Designing a minibinder against an archaeal phosphoribosyltransferase domain

The target is a phosphoribosyltransferase domain-containing protein from a Candidatus Woesearchaeota archaeon, possibly one domain of it: MKLFSLEKVYNDTAELFLNIHESKYFPNVIGSVYRGGCSIIAPTIIDLYKAVGHNDFYHTSFKASSYNRPGERKKVQFEGLGSLKERIRDTDKVLILEDIIDEGRTFERIMQELRLVSNSVRFAVLYWRKDKNENNLVPDYYVEEVDDWINFPHEISDLADENLDLIQLKGGPWVEIAGLLRKEKNKRIA

The starting binder has 64 residues: GMTRAEQERQIALGLLVSAASLVKLADWQREQDGEDPEGVAFYRRHYREVLREYRAHMRAVAAS

The binder's first helix lies across target residues Cys38 to Asp47 and reaches the strand bearing Tyr58 and His59. Its second helix meets target Tyr34, Arg35, Ser61 to Lys63, and Glu79. All structures and binding effects here are inferred by computation, not observed. Each mutant makes substitutions in the binder and is compared with the running best, initially the starting design.

What does Gln32Glu/Leu51Phe do? Gln32 rests against target Tyr58 and His59 and hydrogen-bonds to the latter's backbone, while Leu51 has no regular target partner.

Prediction: The mutant ranks lower. Glu32 forms a salt bridge with target Lys50, the binder shifts, and its Gln29 loses a hydrogen bond to target Tyr58. The new charge pair may not repay the lost strand contacts.

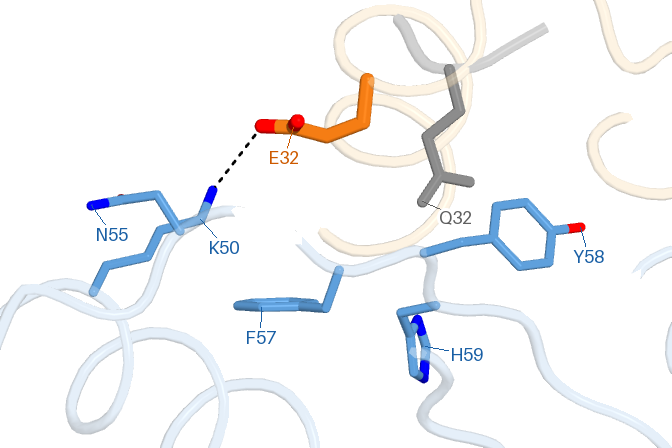
Gln32Glu near target Lys50, Tyr58 and His59, with the old side chain gray, the new one orange and target residues blue. The close-ups each come from a single predicted structure, whose polar contacts are dashed; the text counts only contacts that most of the models share.

How does Phe42Tyr/Glu49Asp fare? Phe42 sits among target Tyr34, Ser61, Phe62, Lys63 and Glu79, and Glu49 hydrogen-bonds to that same tyrosine.

Prediction: It is far inferior by the score and cannot be placed reliably on the target. The added hydroxyl may crowd the site, or the shorter acid may miss its partner.

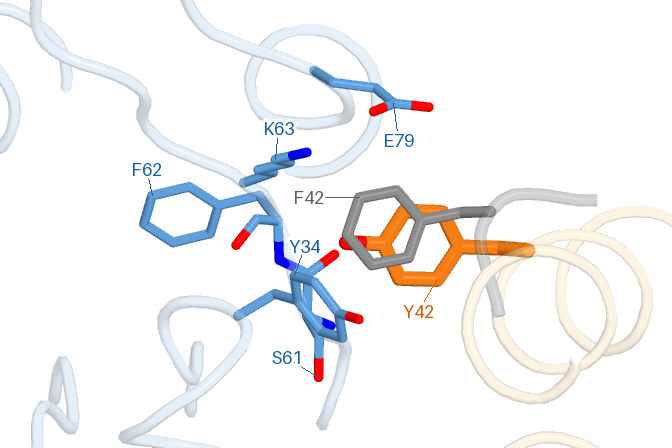
Phe42Tyr with target Tyr34, Ser61, Phe62, Lys63 and Glu79.

What about Gln32Glu/Tyr47Lys? Gln32 contacts target Tyr58 and His59, whereas Tyr47, in the second helix, makes no lasting target contact.

Prediction: This pair ranks far lower, with no dependable bound arrangement. Since Glu32 fares less badly alongside Phe51, Lys47 may add harm, perhaps by disturbing the binder's own packing.

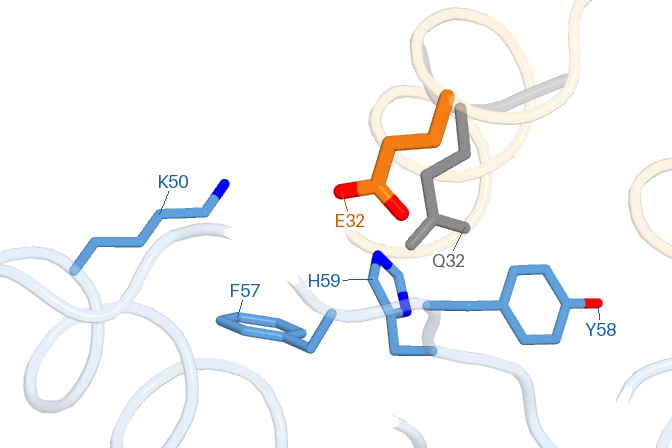
Gln32Glu beside target Lys50, Phe57, Tyr58 and His59.

Where does Arg9Asn/Ser21Thr land? In the first helix, Arg9 has no regular target partner, and Ser21 hydrogen-bonds to the backbone of target Ile40.

Prediction: It ranks about level and is not kept. In a shifted pose, Thr21 bonds to the backbone of target Ser39 and touches Pro43, while binder Asn9 stays unengaged. Gains at target Leu3 and Leu6 may offset losses at Cys38, Ile40 and Ala42.

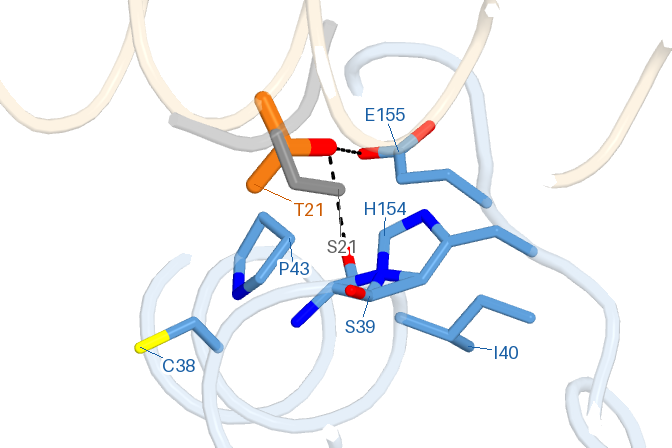
Ser21Thr beside target Ser39, Ile40 and Pro43.

And Ser21Val/Arg48Pro? Ser21 offers its hydroxyl to the target's Ile40 backbone, and Arg48 has no stable contact across the interface.

Prediction: The mutant is inferior by the score. Val21 leans on target Ser39 and Pro43 without a hydrogen bond. Pro48 gains no contact and may distort the second helix, so either substitution could be responsible.

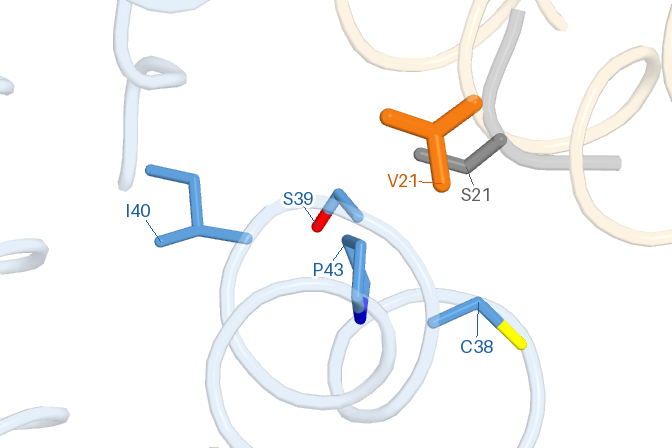
Ser21Val with target Cys38, Ser39, Ile40 and Pro43.

What follows from Gln10Asp/Phe42His? Gln10 touches target Pro153, and Phe42 lies between target Tyr34 and the Ser61 strand.

Prediction: It ranks far lower, and no trustworthy pose emerges. The smaller, more polar histidine may replace the phenyl ring poorly, and aspartate is generally unfavorable within a helix.

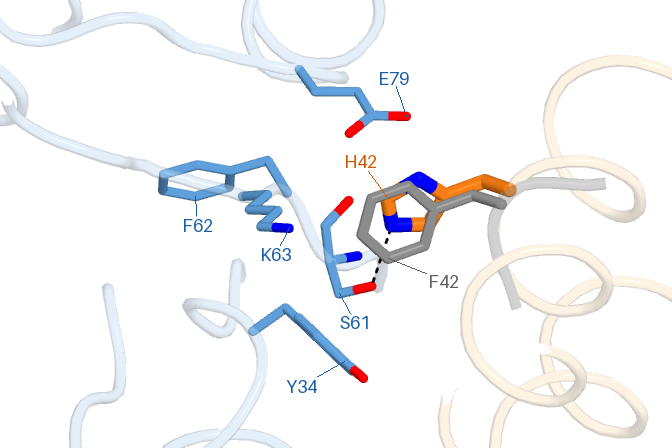
Phe42His among target Tyr34, Ser61, Phe62, Lys63 and Glu79.

How about Phe42Ala/Tyr43Phe? Phe42 contacts target Tyr34, Glu79 and the Ser61 strand, while Tyr43 hydrogen-bonds to both the side chain and backbone of target Ser61.

Prediction: By the score, it is far inferior. Ala42 loses the ring's contacts, and Phe43 lies along target His59 to Ser61 without hydrogen bonds. Lost aromatic packing and the missing hydroxyl are both plausible causes.

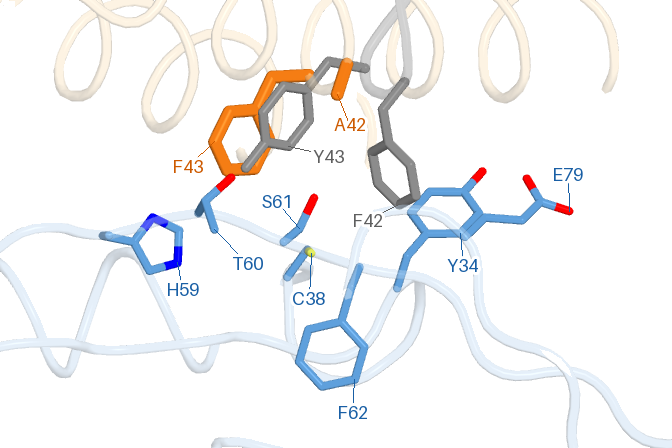
Phe42Ala/Tyr43Phe near target Tyr34, His59, Thr60 and Ser61.

What does Gln10Glu/His57Tyr bring? Gln10 lies against target Pro153, and His57, late in the second helix, has no regular target partner.

Prediction: This mutant ranks higher and becomes the running best. Glu10 touches target Ser5 and hydrogen-bonds to the Leu6 backbone, while binder Gln7 reaches target Leu3. A carboxylate suits a backbone NH, but Tyr57, though still unengaged, could also contribute.

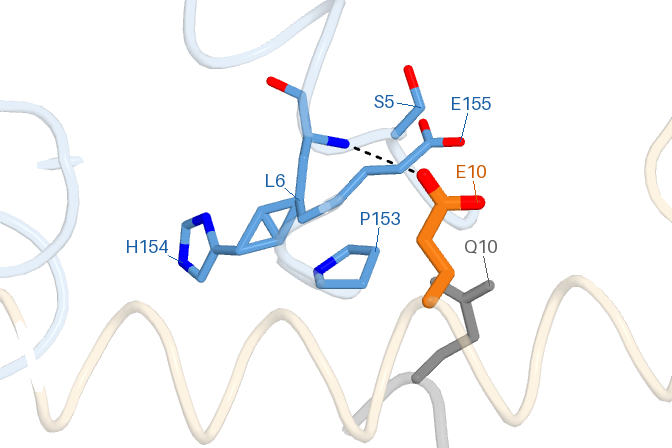
Gln10Glu near target Ser5, Leu6 and Pro153.

What happens with Ser21Asn/Asp36Glu? Ser21 bonds to the backbone of target Ile40, and Asp36, in the binder's connecting loop, now has no persistent target contact.

Prediction: It ranks far lower. Asn21 bonds to the target's Ser39 backbone, and Glu36 finds no partner. The binder moves, and its Trp28 leaves target Pro43 and Asp47. Threonine makes the same bond without an evident penalty, so asparagine's size or shape may be the difficulty.

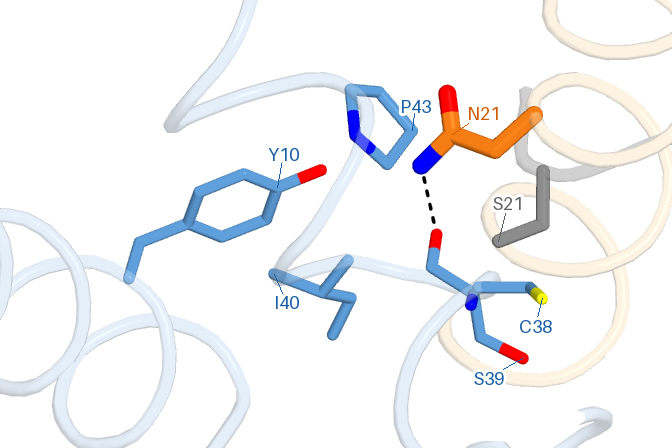
Ser21Asn near target Ser39, Ile40 and Pro43, with the old binder overlaid on the new pose.

How does Val23Thr/Trp28Phe compare? In the first helix, Val23 lacks a regular target partner, while Trp28 covers target Pro43, Ile46 and Asp47.

Prediction: Superior by the score, it becomes the running best. Phe28 nestles among target Ile46, Lys50, Phe57 and His59, and Thr23 remains unengaged. Binder Leu15 and Tyr57 reach target Ile156, and Leu15 gains a backbone hydrogen bond to target Pro153. The smaller ring may fit this patch well, though its effect is not isolated.

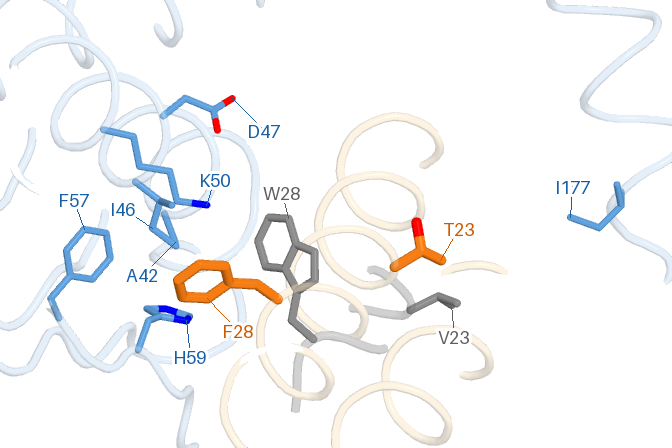
Val23Thr/Trp28Phe with target Ile46, Lys50, Phe57 and His59.

What of Leu25Asn/Met58Gln? Leu25 is surrounded by target Cys38, Ala42, Pro43 and His59, and Met58 makes no lasting target contact.

Prediction: The pair ranks far lower. Asn25 bonds to the target's Cys38 backbone and keeps His59 but loses Ala42 and Pro43. The pose shifts, with binder Gln58 unengaged. Burying an amide in this largely nonpolar spot probably costs more than the bond returns.

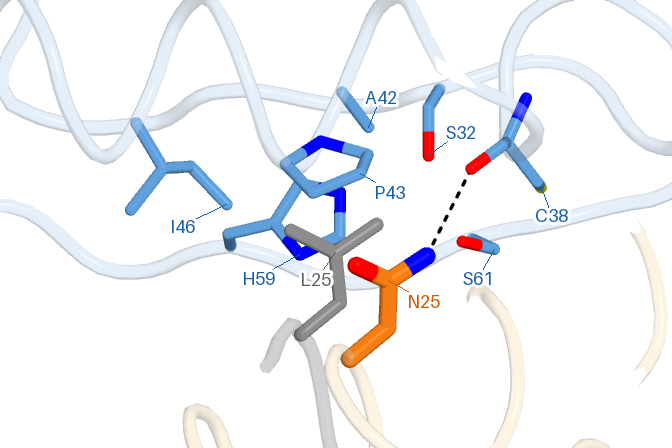
Leu25Asn among target Cys38, Ala42, Pro43 and His59.

Where does Glu38Tyr/Tyr43Pro stand? Early in the second helix, Glu38 hydrogen-bonds to target Ser83, and Tyr43 to target Ser61.

Prediction: It is far inferior by the score. In an altered pose, Tyr38 bonds to the backbones of target Glu79 and Gly80, but Pro43 loses hold of target Ser61. That loss, together with proline's strain on a helix, likely outweighs the gain.

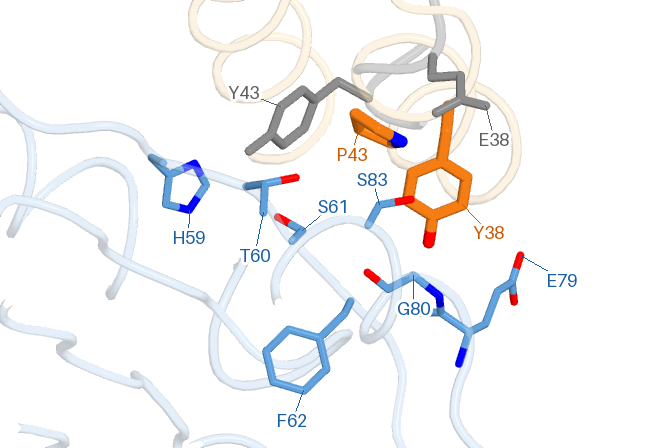
Glu38Tyr/Tyr43Pro near target Ser61, Glu79, Gly80 and Ser83.

What comes of Ala19Leu/Pro37Ser? Neither Ala19, in the first helix, nor Pro37, in the loop, consistently touches the target.

Prediction: The mutant ranks higher and is carried forward as the running best. Neither new residue engages the target. As the binder shifts, its Gln29 settles against target Thr60, and its Leu15 loses the bond to target Pro153. These contacts do not explain the gain.

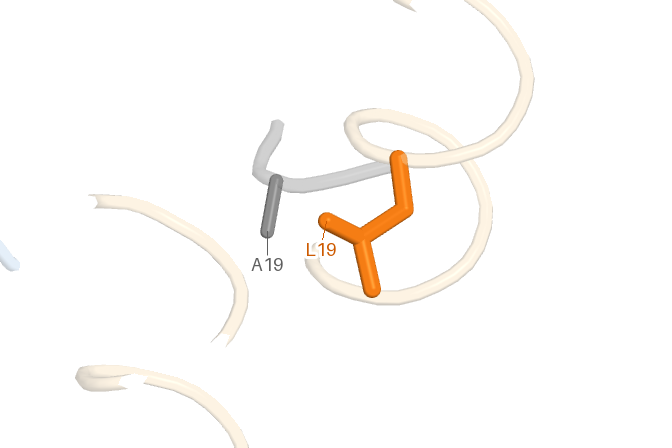
Ala19Leu, with no target residue near enough to draw.

How does Ser18Glu/Glu38Pro do? Ser18 hydrogen-bonds to target Ser39, and Glu38 to target Ser83.

Prediction: It is comparable by the score, so the running best stands. Glu18 forms a salt bridge with target Arg35 and touches Ser39 and His154. The pose changes and both original hydrogen bonds disappear, which may cancel the benefit.

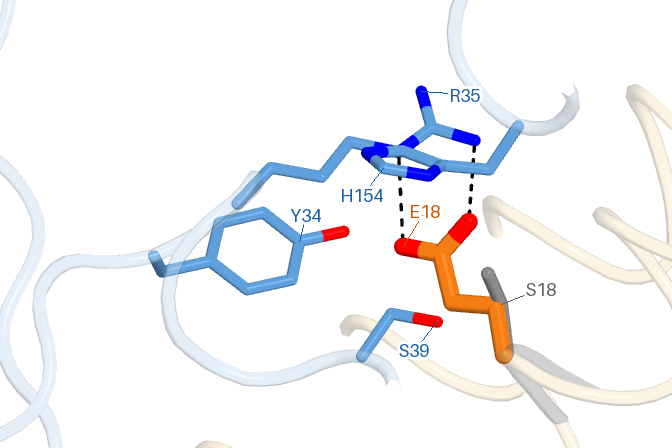
Ser18Glu near target Arg35, Ser39 and His154, with the old binder overlaid on the new pose.

And Gly14Ala/Ser18Glu? Gly14 only grazes target Leu6, Ser39, Pro153 and His154, while Ser18 bonds to target Ser39.

Prediction: This mutant ranks about the same and is set aside. Ala14 just brushes target Leu6. Glu18 again pairs with target Arg35, but binder Glu49 loses its links to target Arg35 and Tyr34, suggesting that one salt bridge merely replaces another.

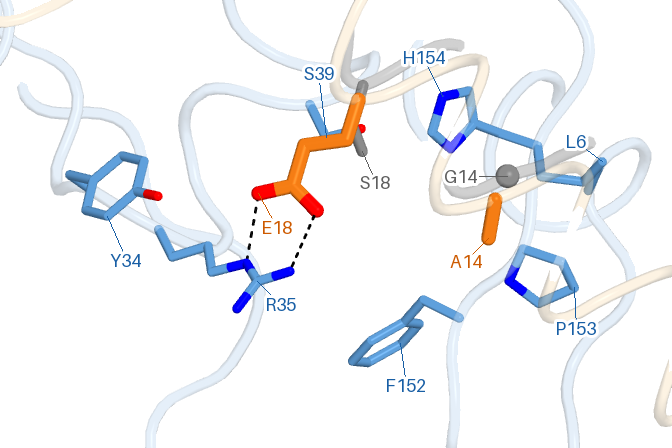
Gly14Ala/Ser18Glu with target Leu6, Tyr34, Arg35 and Ser39.

What is the effect of Tyr43Leu/His46Asp? Tyr43 hydrogen-bonds to target Ser61, and His46 rests on target Tyr34.

Prediction: It ranks lower. Leu43 scarcely reaches target Ser61, Asp46 retains the contact with target Tyr34, and binder Phe42 loses target Lys63. The missing tyrosine bonds are a likely cause, consistent with the phenylalanine and proline mutants at position 43.

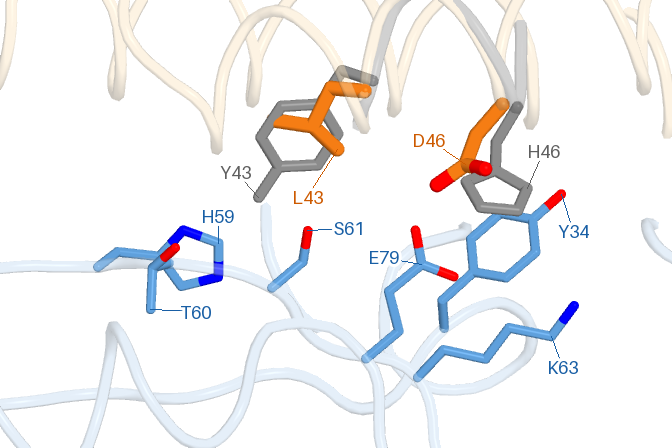
Tyr43Leu/His46Asp near target Tyr34, Ser61 and Lys63.

How does Glu10Gln/Phe28Trp fare? Glu10 contacts target Ser5, Leu6 and Pro153, and Phe28 sits among target Ile46, Lys50, Phe57 and His59.

Prediction: It ranks about equal, leaving the running best unchanged. Gln10 keeps the hydrogen bond to the target's Leu6 backbone, and Trp28 returns to target Pro43, Ile46 and Asp47. Restoring both starting residues changes little, which cautions against crediting the earlier gains to Glu10 or Phe28 alone.

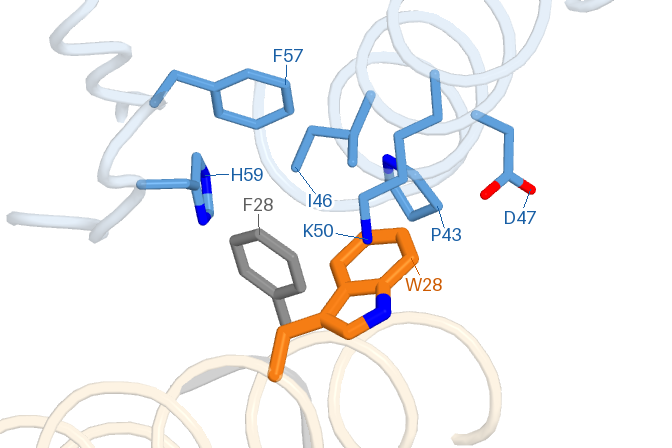
Phe28Trp with target Pro43, Ile46, Asp47, Lys50, Phe57 and His59.

The overall best carries Gln10Glu/Ala19Leu/Val23Thr/Trp28Phe/Pro37Ser/His57Tyr. It ranks far higher than the start, and its interface is predicted with confidence.

Its sequence is: GMTRAEQEREIALGLLVSLASLTKLADFQREQDGEDSEGVAFYRRHYREVLREYRAYMRAVAAS

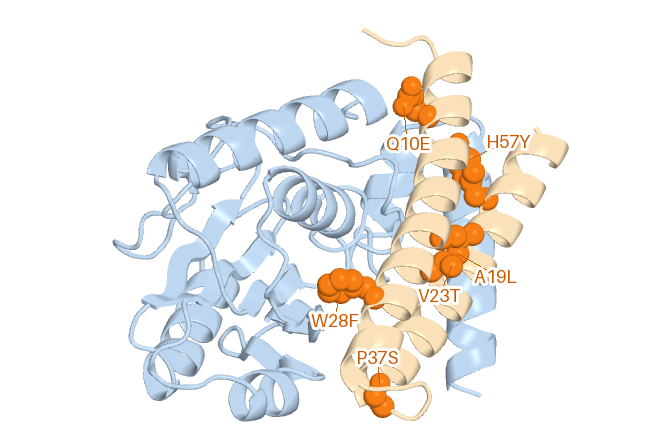
The whole final complex, with the target pale blue, the binder pale orange and side chains that differ from the start as orange spheres.

What, then, does this target want? Because the substitutions come in pairs, each lesson about a single position is an inference. On the binder's first helix, the predictions favor nonpolar Leu25 against target Cys38, Ala42 and Pro43, and an aromatic ring at 28 beside target Ile46. They favor a small hydroxyl side chain at 21 and glutamate or glutamine at 10, each bonding to target backbone. Binder Gln29, Gln32 and Asp33 supply hydrogen bonds along the target's Tyr58 to Thr60 strand.

On the second helix, the predictions favor keeping Phe42 against target Tyr34 and the neighboring strand, and Tyr43 with its hydroxyl on target Ser61. Modelled salt bridges join binder Lys24 to target Asp47, Asp33 to target Arg87, Arg45 to target Glu79, and Glu49 and Glu53 to target Arg35, where another acid brings no evident gain. The predictions argue against replacing binder Phe42 or Tyr43, against asparagine at 21 or 25 and glutamate at 32, and against proline in the body of the second helix.